The target was the xylene monooxygenase electron transfer component from Pseudomonadota, possibly a single domain of it.

Target sequence: MSECFTVTVEESGAQFSCLDGERVLIAMEHQGLKHIPIGCRGGGCGTCRVRVTGGRYRTRKMSRAQVSEIDEQTGYALACRLIPESDLTLRLAGDGPGV

Starting antibody Fv, with each chain numbered sequentially: VH: QVQLQQPGAELVRPGASVKLSCKASGYTSTNNEVNWFKQRPDQGLEWIGRINTRYDYTHYNQKFKDKAILTVDRSSSTAYMQLSSLTSEDSAVYYCTRPPPGSRSSTYLAYWGQGTSVTVSS VL: DVVMTQTPLSLPVSLGDQASISCRSSQTLNPIYLRHHVHWYLQKPGQSPKLLIYKASNRASGVPDRFSGSGSGTDFTLKISRVEAEDLGVYFCSQSFGIPPTFGGGTKLEIK

Predicted structure:
Amino acid sequence: MSECFTVTVEESGAQFSCLDGERVLIAMEHQGLKHIPIGCRGGGCGTCRVRVTGGRYRTRKMSRAQVSEIDEQTGYALACRLIPESDLTLRLAGDGPGV
Amino acid sequence: QVQLQQPGAELVRPGASVKLSCKASGYTSTNNEVNWFKQRPDQGLEWIGRINTRYDYTHYNQKFKDKAILTVDRSSSTAYMQLSSLTSEDSAVYYCTRPPPGSRSSTYLAYWGQGTSVTVSS
Amino acid sequence: DVVMTQTPLSLPVSLGDQASISCRSSQTLNPIYLRHHVHWYLQKPGQSPKLLIYKASNRASGVPDRFSGSGSGTDFTLKISRVEAEDLGVYFCSQSFGIPPTFGGGTKLEIK
Repeated sequence: MSECFTVTVEESGAQFSCLDGERVLIAMEHQGLKHIPIGCRGGGCGTCRVRVTGGRYRTRKMSRAQVSEIDEQTGYALACRLIPESDLTLRLAGDGPGV
Repeated sequence: QVQLQQPGAELVRPGASVKLSCKASGYTSTNNEVNWFKQRPDQGLEWIGRINTRYDYTHYNQKFKDKAILTVDRSSSTAYMQLSSLTSEDSAVYYCTRPPPGSRSSTYLAYWGQGTSVTVSS
Repeated sequence: DVVMTQTPLSLPVSLGDQASISCRSSQTLNPIYLRHHVHWYLQKPGQSPKLLIYKASNRASGVPDRFSGSGSGTDFTLKISRVEAEDLGVYFCSQSFGIPPTFGGGTKLEIK
């Protein structure tokens, strides 16, 4: 019964599938896609930093230097630690927090 | 047959804080979230934020990130929202809500508390 | 934020009339899926909102079949085939996908 969610990257309109419990960046890479910049994959760098603009989600632990506690609470995440709980829309945010 | 119990009214002074409660009965604690909404007369409902009761993951509307703090006490099945630095703009009815258990693809709010009317008055 | 625009703001009816309420979403990204995230609520005077329709067209438990929802793309409609006194109040559409989730401004269903 694994549910499959659609992730949409707002900048390009690109969409890819992500299984329930799967991390977003990993699902993208397994499909051979590069819509989100790829870095260390371990939650320590900001290369895959995104802002979730729609849907429900949770994250695994992330570096607070890359995603502060308040940033996390207001929608910022590292895609390598991001786990969907529904379809998602996101914006790329690799240059740090939006204003 | 889930019920969410909220106190009916709170009268508070400007500059103070208030902690609103939302007690669930008839509810399992698995995979559910509590959402909080503000409703003023002549205005629509505004989402304040939500807290995942399993993982304690919180997510706030940017508008309320400096106003509200969401917490849960699982031992009492009670969610809390603390509102700080109260002004007359905070006078409103505040609702806690929950989706049905097991819903993962879409959040629709099947369960609503009766609301707490907060009045900020000097 | 995604804006949900309801029309009309006030809908006076006689008992037994058919009523129709419209809701339009400002969200245009992925419009094929939007209907899964549009819901309707009724708030009767002095009460909290009560879920009527979820995912555009599904009636919540206990909701009479005179209530129906439809829509696709960004346009959604709630219809009441025969208005009864218990149906009076304010109807809200909502979207639950965008962050923040948002509600329409409401439509007050009232007796002429």

Every structure and outcome here came from a computational prediction, and none was measured in an experiment.

The first variant combined light-chain N30M and R35Q, both in CDR-L1, and computed binding went down sharply. In the parent, N30 had lain against target T8 and hydrogen-bonded to T8 and Q15, while R35 had no consistent contact. Methionine lacks the amide suited to those bonds, but the variant could not be placed reliably on the target, leaving each mutation's role unclear.

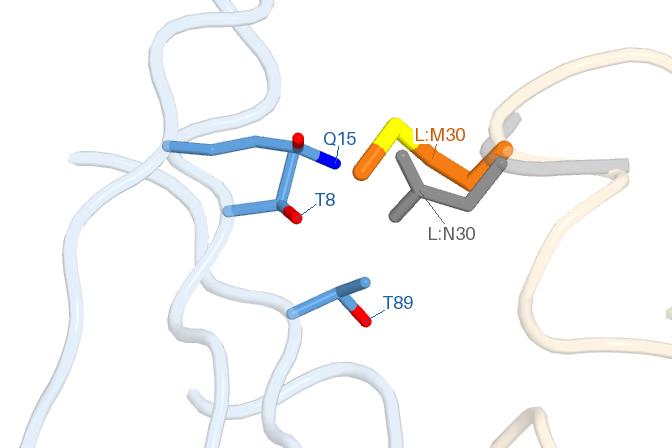
Light-chain N30M with target T8, Q15 and T89, showing the old side chain in gray, the new one in orange and the target residues in blue. Dashes in these pictures mark polar contacts in a single prediction; the discussion ignores those that don't recur across predictions.

Heavy-chain Y55K and R104T together underperformed the parent badly in silico. Y55, in CDR-H2, had rested against target R58, where a lysine might be repelled. R104, in CDR-H3, had formed a salt bridge with target D20 and a backbone hydrogen bond to R56, despite lying near the like charge of R58. Threonine cannot make a salt bridge, and no dependable complex emerged.

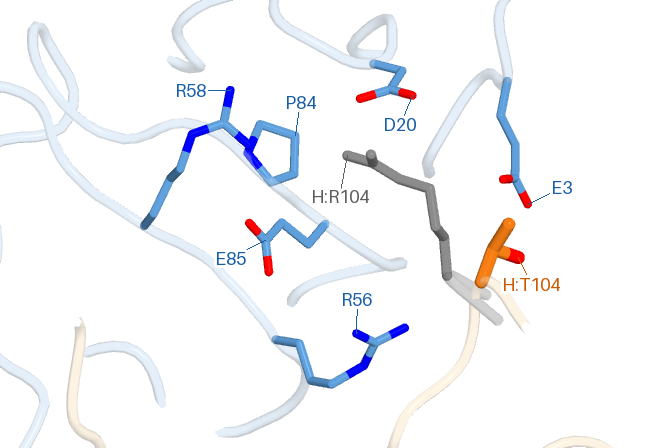
Heavy-chain R104T with target D20, R56, R58 and E85.

With heavy-chain S106A and light-chain N30M, computed binding fell steeply. S106, in CDR-H3, had only grazed target R56, so the more obvious loss was the hydrogen bonding of light-chain N30 to target T8 and Q15. The modelled complex was too uncertain to reveal new contacts.

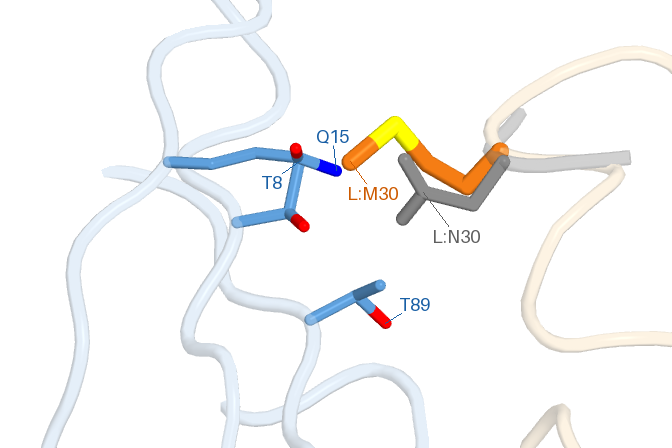
Light-chain N30M beside target T8, Q15 and T89.

A variant carrying heavy-chain Y55I and light-chain N30L underperformed by a wide margin in silico. Aliphatic side chains replaced both the aromatic ring beside target R58 and the amide facing target T8 and Q15. Either loss could have mattered, and the antibody found no well-defined position.

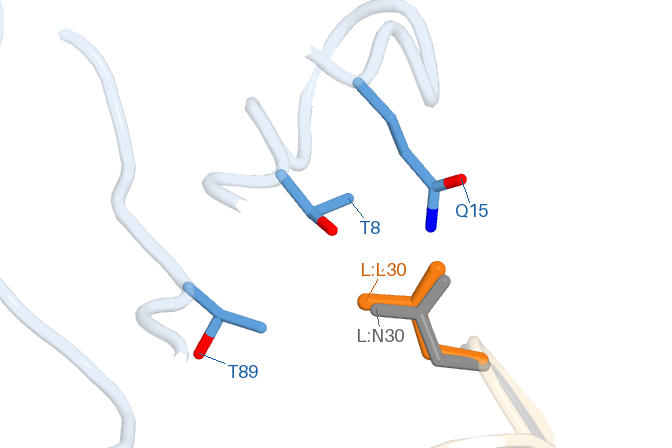
Light-chain N30L near target T8, Q15 and T89.

Pairing heavy-chain Y57W with light-chain N30T sent computed binding far down. The CDR-H2 tyrosine had fitted against target Y57, R58 and E72. Tryptophan may have been too bulky there, or threonine too short to reach the partners of light-chain N30, but there was no trustworthy structure against which to check either idea.

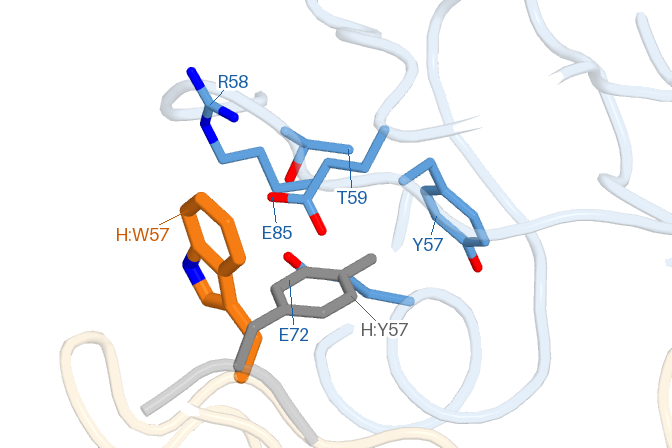
Heavy-chain Y57W with target Y57, R58 and E72.

Light-chain N30M was then tried alone, and it greatly underperformed in silico. This mutation was therefore enough to unsettle the predicted complex in the starting background. A plausible reading was that the starting design depended on the hydrogen bonds to target T8 and Q15.

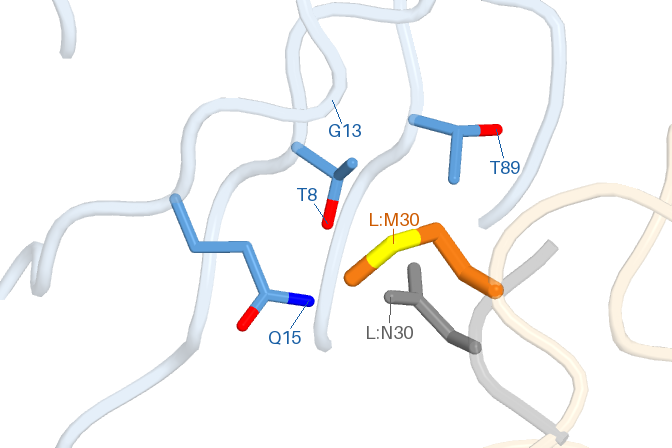
Light-chain N30M with target T8, G13, Q15 and T89.

Heavy-chain S103G and light-chain F97W came next, and computed binding dropped a long way. S103, in CDR-H3, had no lasting contact. F97, in CDR-L3, had nestled against target G54, G55, D87, L88 and T89, with a hydrogen bond between its backbone and that of G55. The larger indole may not have fitted, or glycine may have loosened CDR-H3; the prediction gave no clear arrangement.

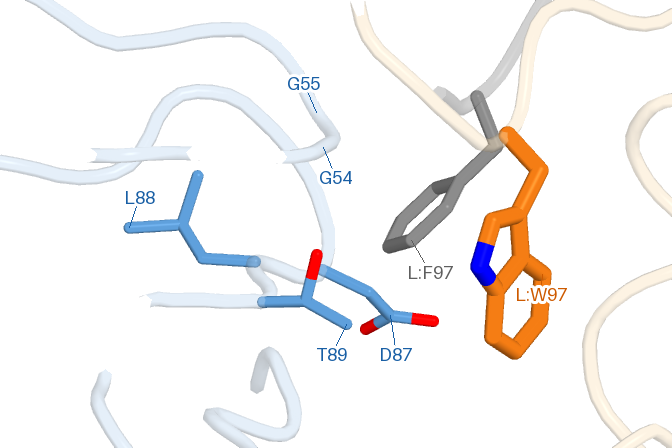
Light-chain F97W with target G54, G55, D87, L88 and T89.

The heavy-chain pair T58Y and R104H underperformed heavily in silico. T58, in CDR-H2, had just brushed target Q73, and tyrosine added considerable bulk there. Histidine, shorter than arginine and mostly neutral, was probably a poor partner for target D20. The two effects could not be separated, and the new contacts were unresolved.

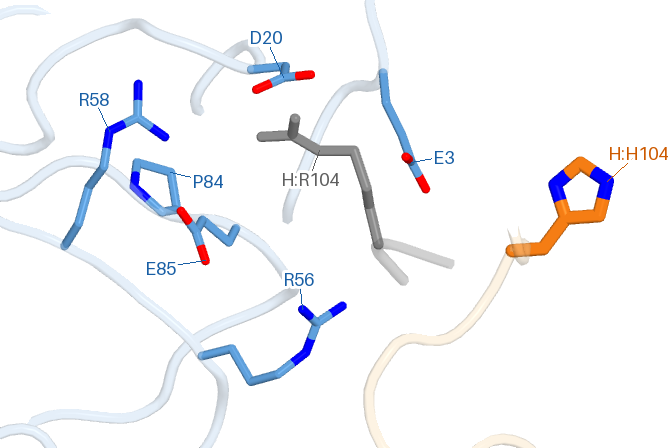
Heavy-chain R104H among target D20, R56, R58 and E85.

When light-chain F97N was joined by G98H, computed binding went down markedly. The first mutation removed the ring lying across target G54, G55 and D87 to T89. The second added a side chain where glycine had skimmed target T53 and G54. Lost ring packing was one possible cause, although the variant could not be positioned with any certainty.

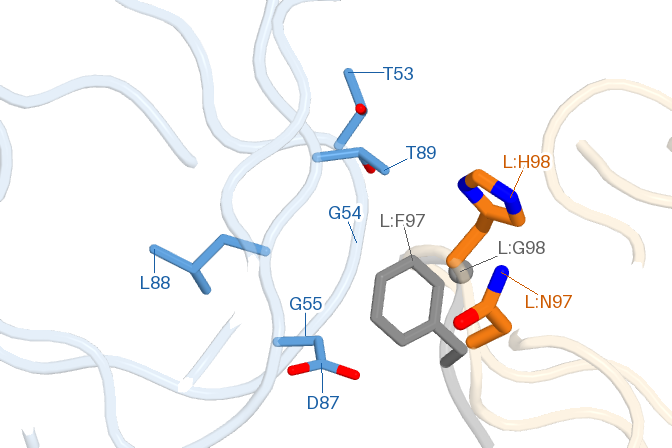
Light-chain F97N and G98H with target T53 to G55 and D87 to T89.

Light-chain F97Q, on its own, severely underperformed in silico. No reliable complex remained once a flexible polar side chain replaced the ring. Glycines such as target G54 and G55 leave backbone exposed for a flat hydrophobic group to cover, which may explain why phenylalanine suited this patch. The earlier tryptophan variant cautioned that being aromatic might not be enough.

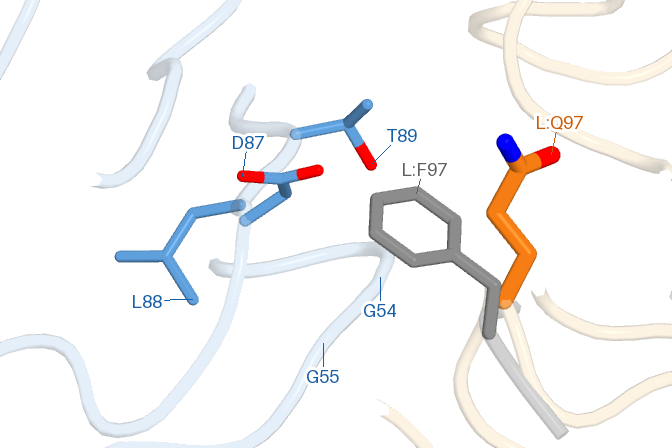
Light-chain F97Q facing target G54, G55, D87, L88 and T89.

Light-chain I99L left computed binding about the same. Like isoleucine, leucine at this CDR-L3 position lay against target T53 and G54 and kept the backbone hydrogen bond with T53. It also reached target V52, while light-chain N30 lost its hydrogen bond to target T8. The site seemed to tolerate another hydrophobic side chain of equal size, but the mutation was not kept.

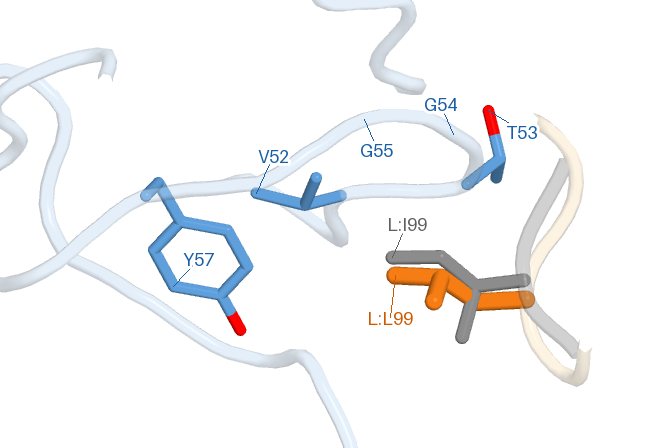
Light-chain I99L with target V52, T53 and G54.

Heavy-chain Y57F plus light-chain L29H produced a large fall in computed binding. The first removed a hydroxyl from the ring beside target Y57, R58 and E72. The second put a polar ring in CDR-L1 where leucine had touched target T8, E10 and T89. The predicted placement was unreliable, and neither mutation could be singled out. The starting design remained the parent.

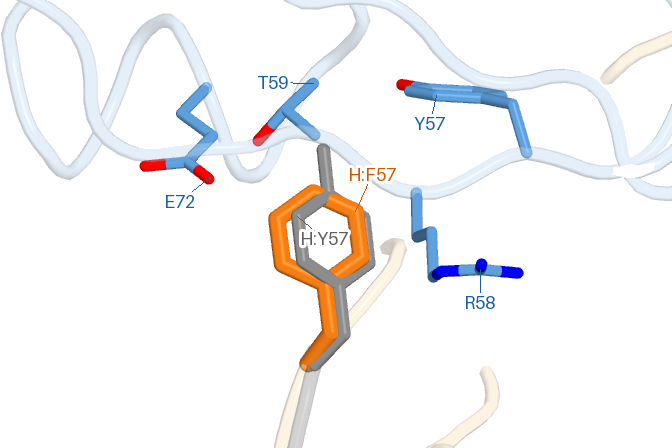
Heavy-chain Y57F near target Y57, R58, T59 and E72.

Heavy-chain S103P plus light-chain N30M outperformed the parent in silico. P103, like the serine before it, made no persistent contact, and M30 traded the hydrogen bonds to target T8 and Q15 for a faint touch on Q15. Elsewhere, heavy-chain R104 gained contact with target E85.

Because N30M alone had done so poorly, the proline made the difference in that background. The contacts at the mutated positions did not explain why. Proline restricts the backbone, so it may have held CDR-H3 in a shape that presented R104 better and made the light-chain hydrogen bonds dispensable. Whether methionine itself helped was unknown, but both mutations passed into the new parent.

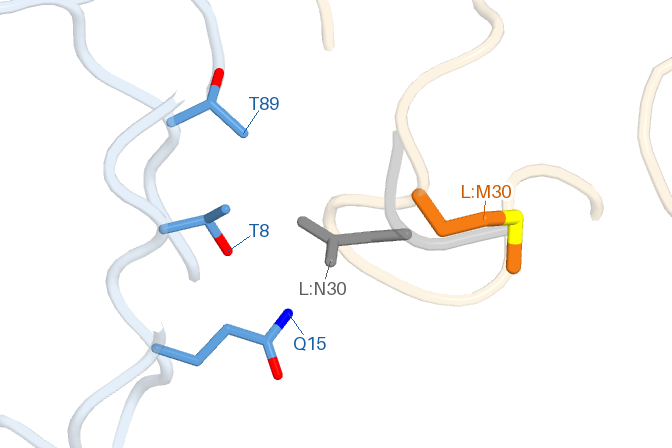
Light-chain N30M alongside target T8, Q15 and T89.

Heavy-chain S106A was added to this parent, and computed binding went up. The serine had no regular contact in this background, and alanine only grazed target R56, while heavy-chain R104 picked up a contact with target F5. So little direct contact suggested an indirect effect on the shape of CDR-H3. The mutation, earlier part of a losing pair, was carried forward.

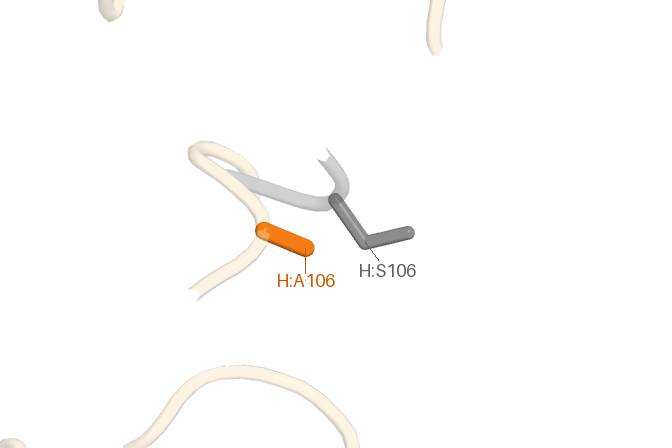
Heavy-chain S106A, with no target residue close enough to be drawn.

With heavy-chain R104N, computed binding went down steeply. In the parent, the arginine had leaned on target E3 and F5 and formed salt bridges with E3, D20 and E85. Asparagine has neither the charge nor the reach to engage that acidic cluster in the same way, and the variant had no convincing placement. Together with the threonine and histidine variants, this pointed to a need for a long, positive side chain.

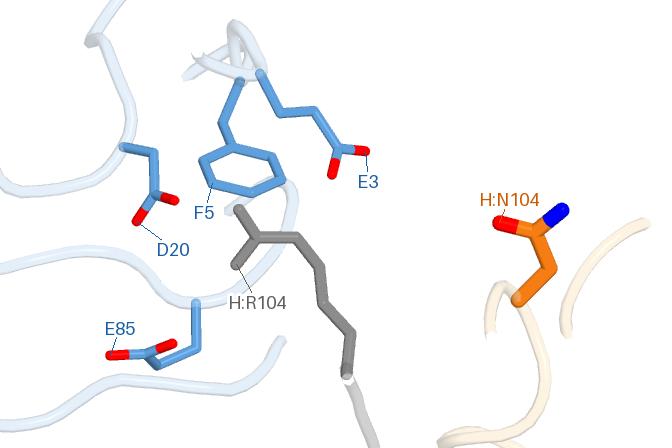
Heavy-chain R104N with target E3, F5, D20 and E85.

A variant with light-chain P31A and G98Y outperformed the parent in silico. In CDR-L1, alanine gave up the proline's contact with target Q15; in CDR-L3, tyrosine lightly touched target T53 and G54, as glycine had, and now T89 too. Farther away, heavy-chain Y57 gained hydrogen bonds to target E85 and the backbone of target Y57, along with packing against R58, while heavy-chain R104 lost contact with target F5. The antibody may have settled a little differently on the target. Neither mutation could take sole credit, and both were kept.

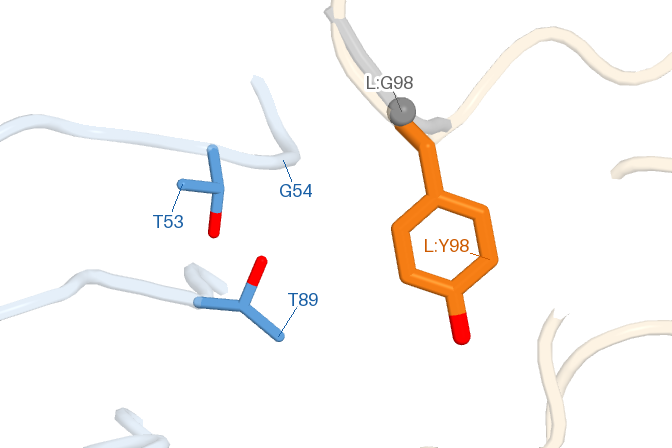
Light-chain G98Y beside target T53, G54 and T89.

Heavy-chain E33L, combined with the light-chain reversion Y98G, lowered computed binding greatly. E33, in CDR-H1, had formed a salt bridge with target R56 in the parent, which leucine cannot do. The reversion also removed the tyrosine's slight contacts with target T53, G54 and T89. Either loss might have explained why the modelled complex became uncertain.

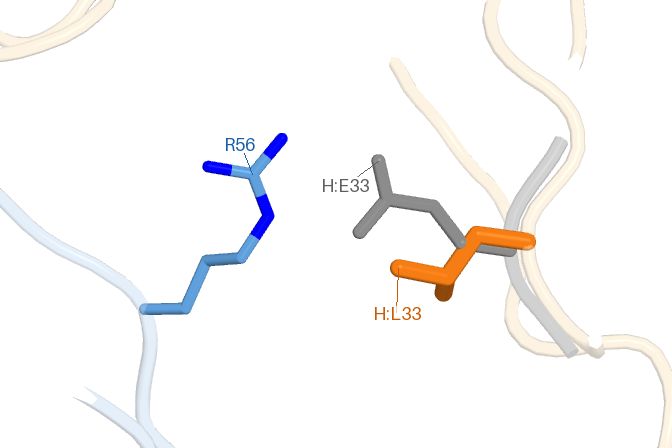
Heavy-chain E33L with target R56.

Light-chain I99A underperformed the parent by a large margin in silico. Alanine kept the backbone hydrogen bond with target T53 but lost the packing against T53 and G54. The antibody shifted, and heavy-chain Y57 no longer rested against target E85. Since leucine had been tolerated earlier, hydrophobic bulk at this position probably helped to hold the antibody in place. The mutation was dropped.

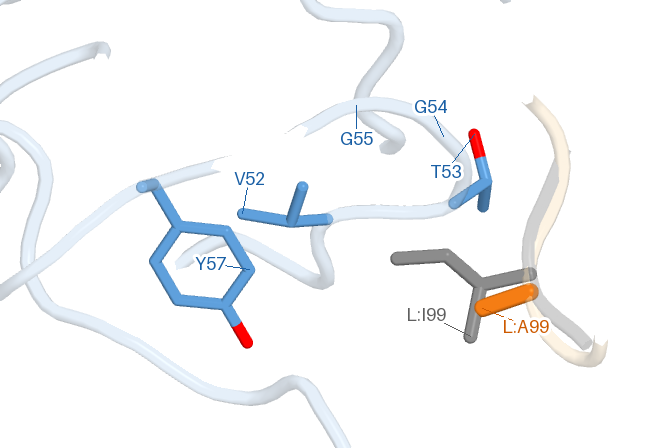
Light-chain I99A near target V52, T53 and G54.

The best design overall carried heavy-chain S103P and S106A with light-chain N30M, P31A and G98Y. It far outperformed the starting design in silico, and its interface was predicted with confidence.

Final sequence: VH: QVQLQQPGAELVRPGASVKLSCKASGYTSTNNEVNWFKQRPDQGLEWIGRINTRYDYTHYNQKFKDKAILTVDRSSSTAYMQLSSLTSEDSAVYYCTRPPPGPRSATYLAYWGQGTSVTVSS VL: DVVMTQTPLSLPVSLGDQASISCRSSQTLMAIYLRHHVHWYLQKPGQSPKLLIYKASNRASGVPDRFSGSGSGTDFTLKISRVEAEDLGVYFCSQSFYIPPTFGGGTKLEIK

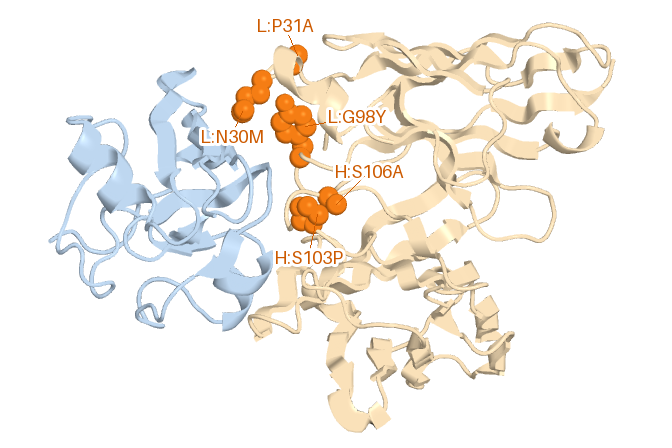
The whole final complex, with the target in pale blue, the binder in pale orange and the side chains that differ from the start as orange spheres.

The predictions favored a binder that covered target T53 to G55 and D87 to T89 with hydrophobic CDR-L3 side chains, supported by backbone hydrogen bonds to T53 and G55. That meant phenylalanine at light-chain 97 and a large aliphatic residue, isoleucine or leucine, at light-chain 99. Alongside them, light-chain L29 lay against target E10 and T89, and light-chain M30 ended up against target T8 and T89.

On the heavy-chain side, they favored complementary charges and aromatic rings. Heavy-chain R104 paired with target D20 and lay against E85, while heavy-chain E33 paired with target R56. Heavy-chain Y55 and Y57 covered target R58 and E85, although these tyrosines and E33 were only ever changed along with another residue. Heavy-chain H59 and the framework residues Y60, Q62 and K65 extended the interface to the target helix around Q73 and T74 and were never varied.

The predictions argued against a short, neutral residue at heavy-chain 104, a polar one at light-chain 97 or a small one at light-chain 99, and against replacing light-chain N30 without heavy-chain P103 in place. They favored keeping the main contact residues and adjusting their loop neighbors: proline and alanine near heavy-chain R104, and light-chain A31 together with Y98.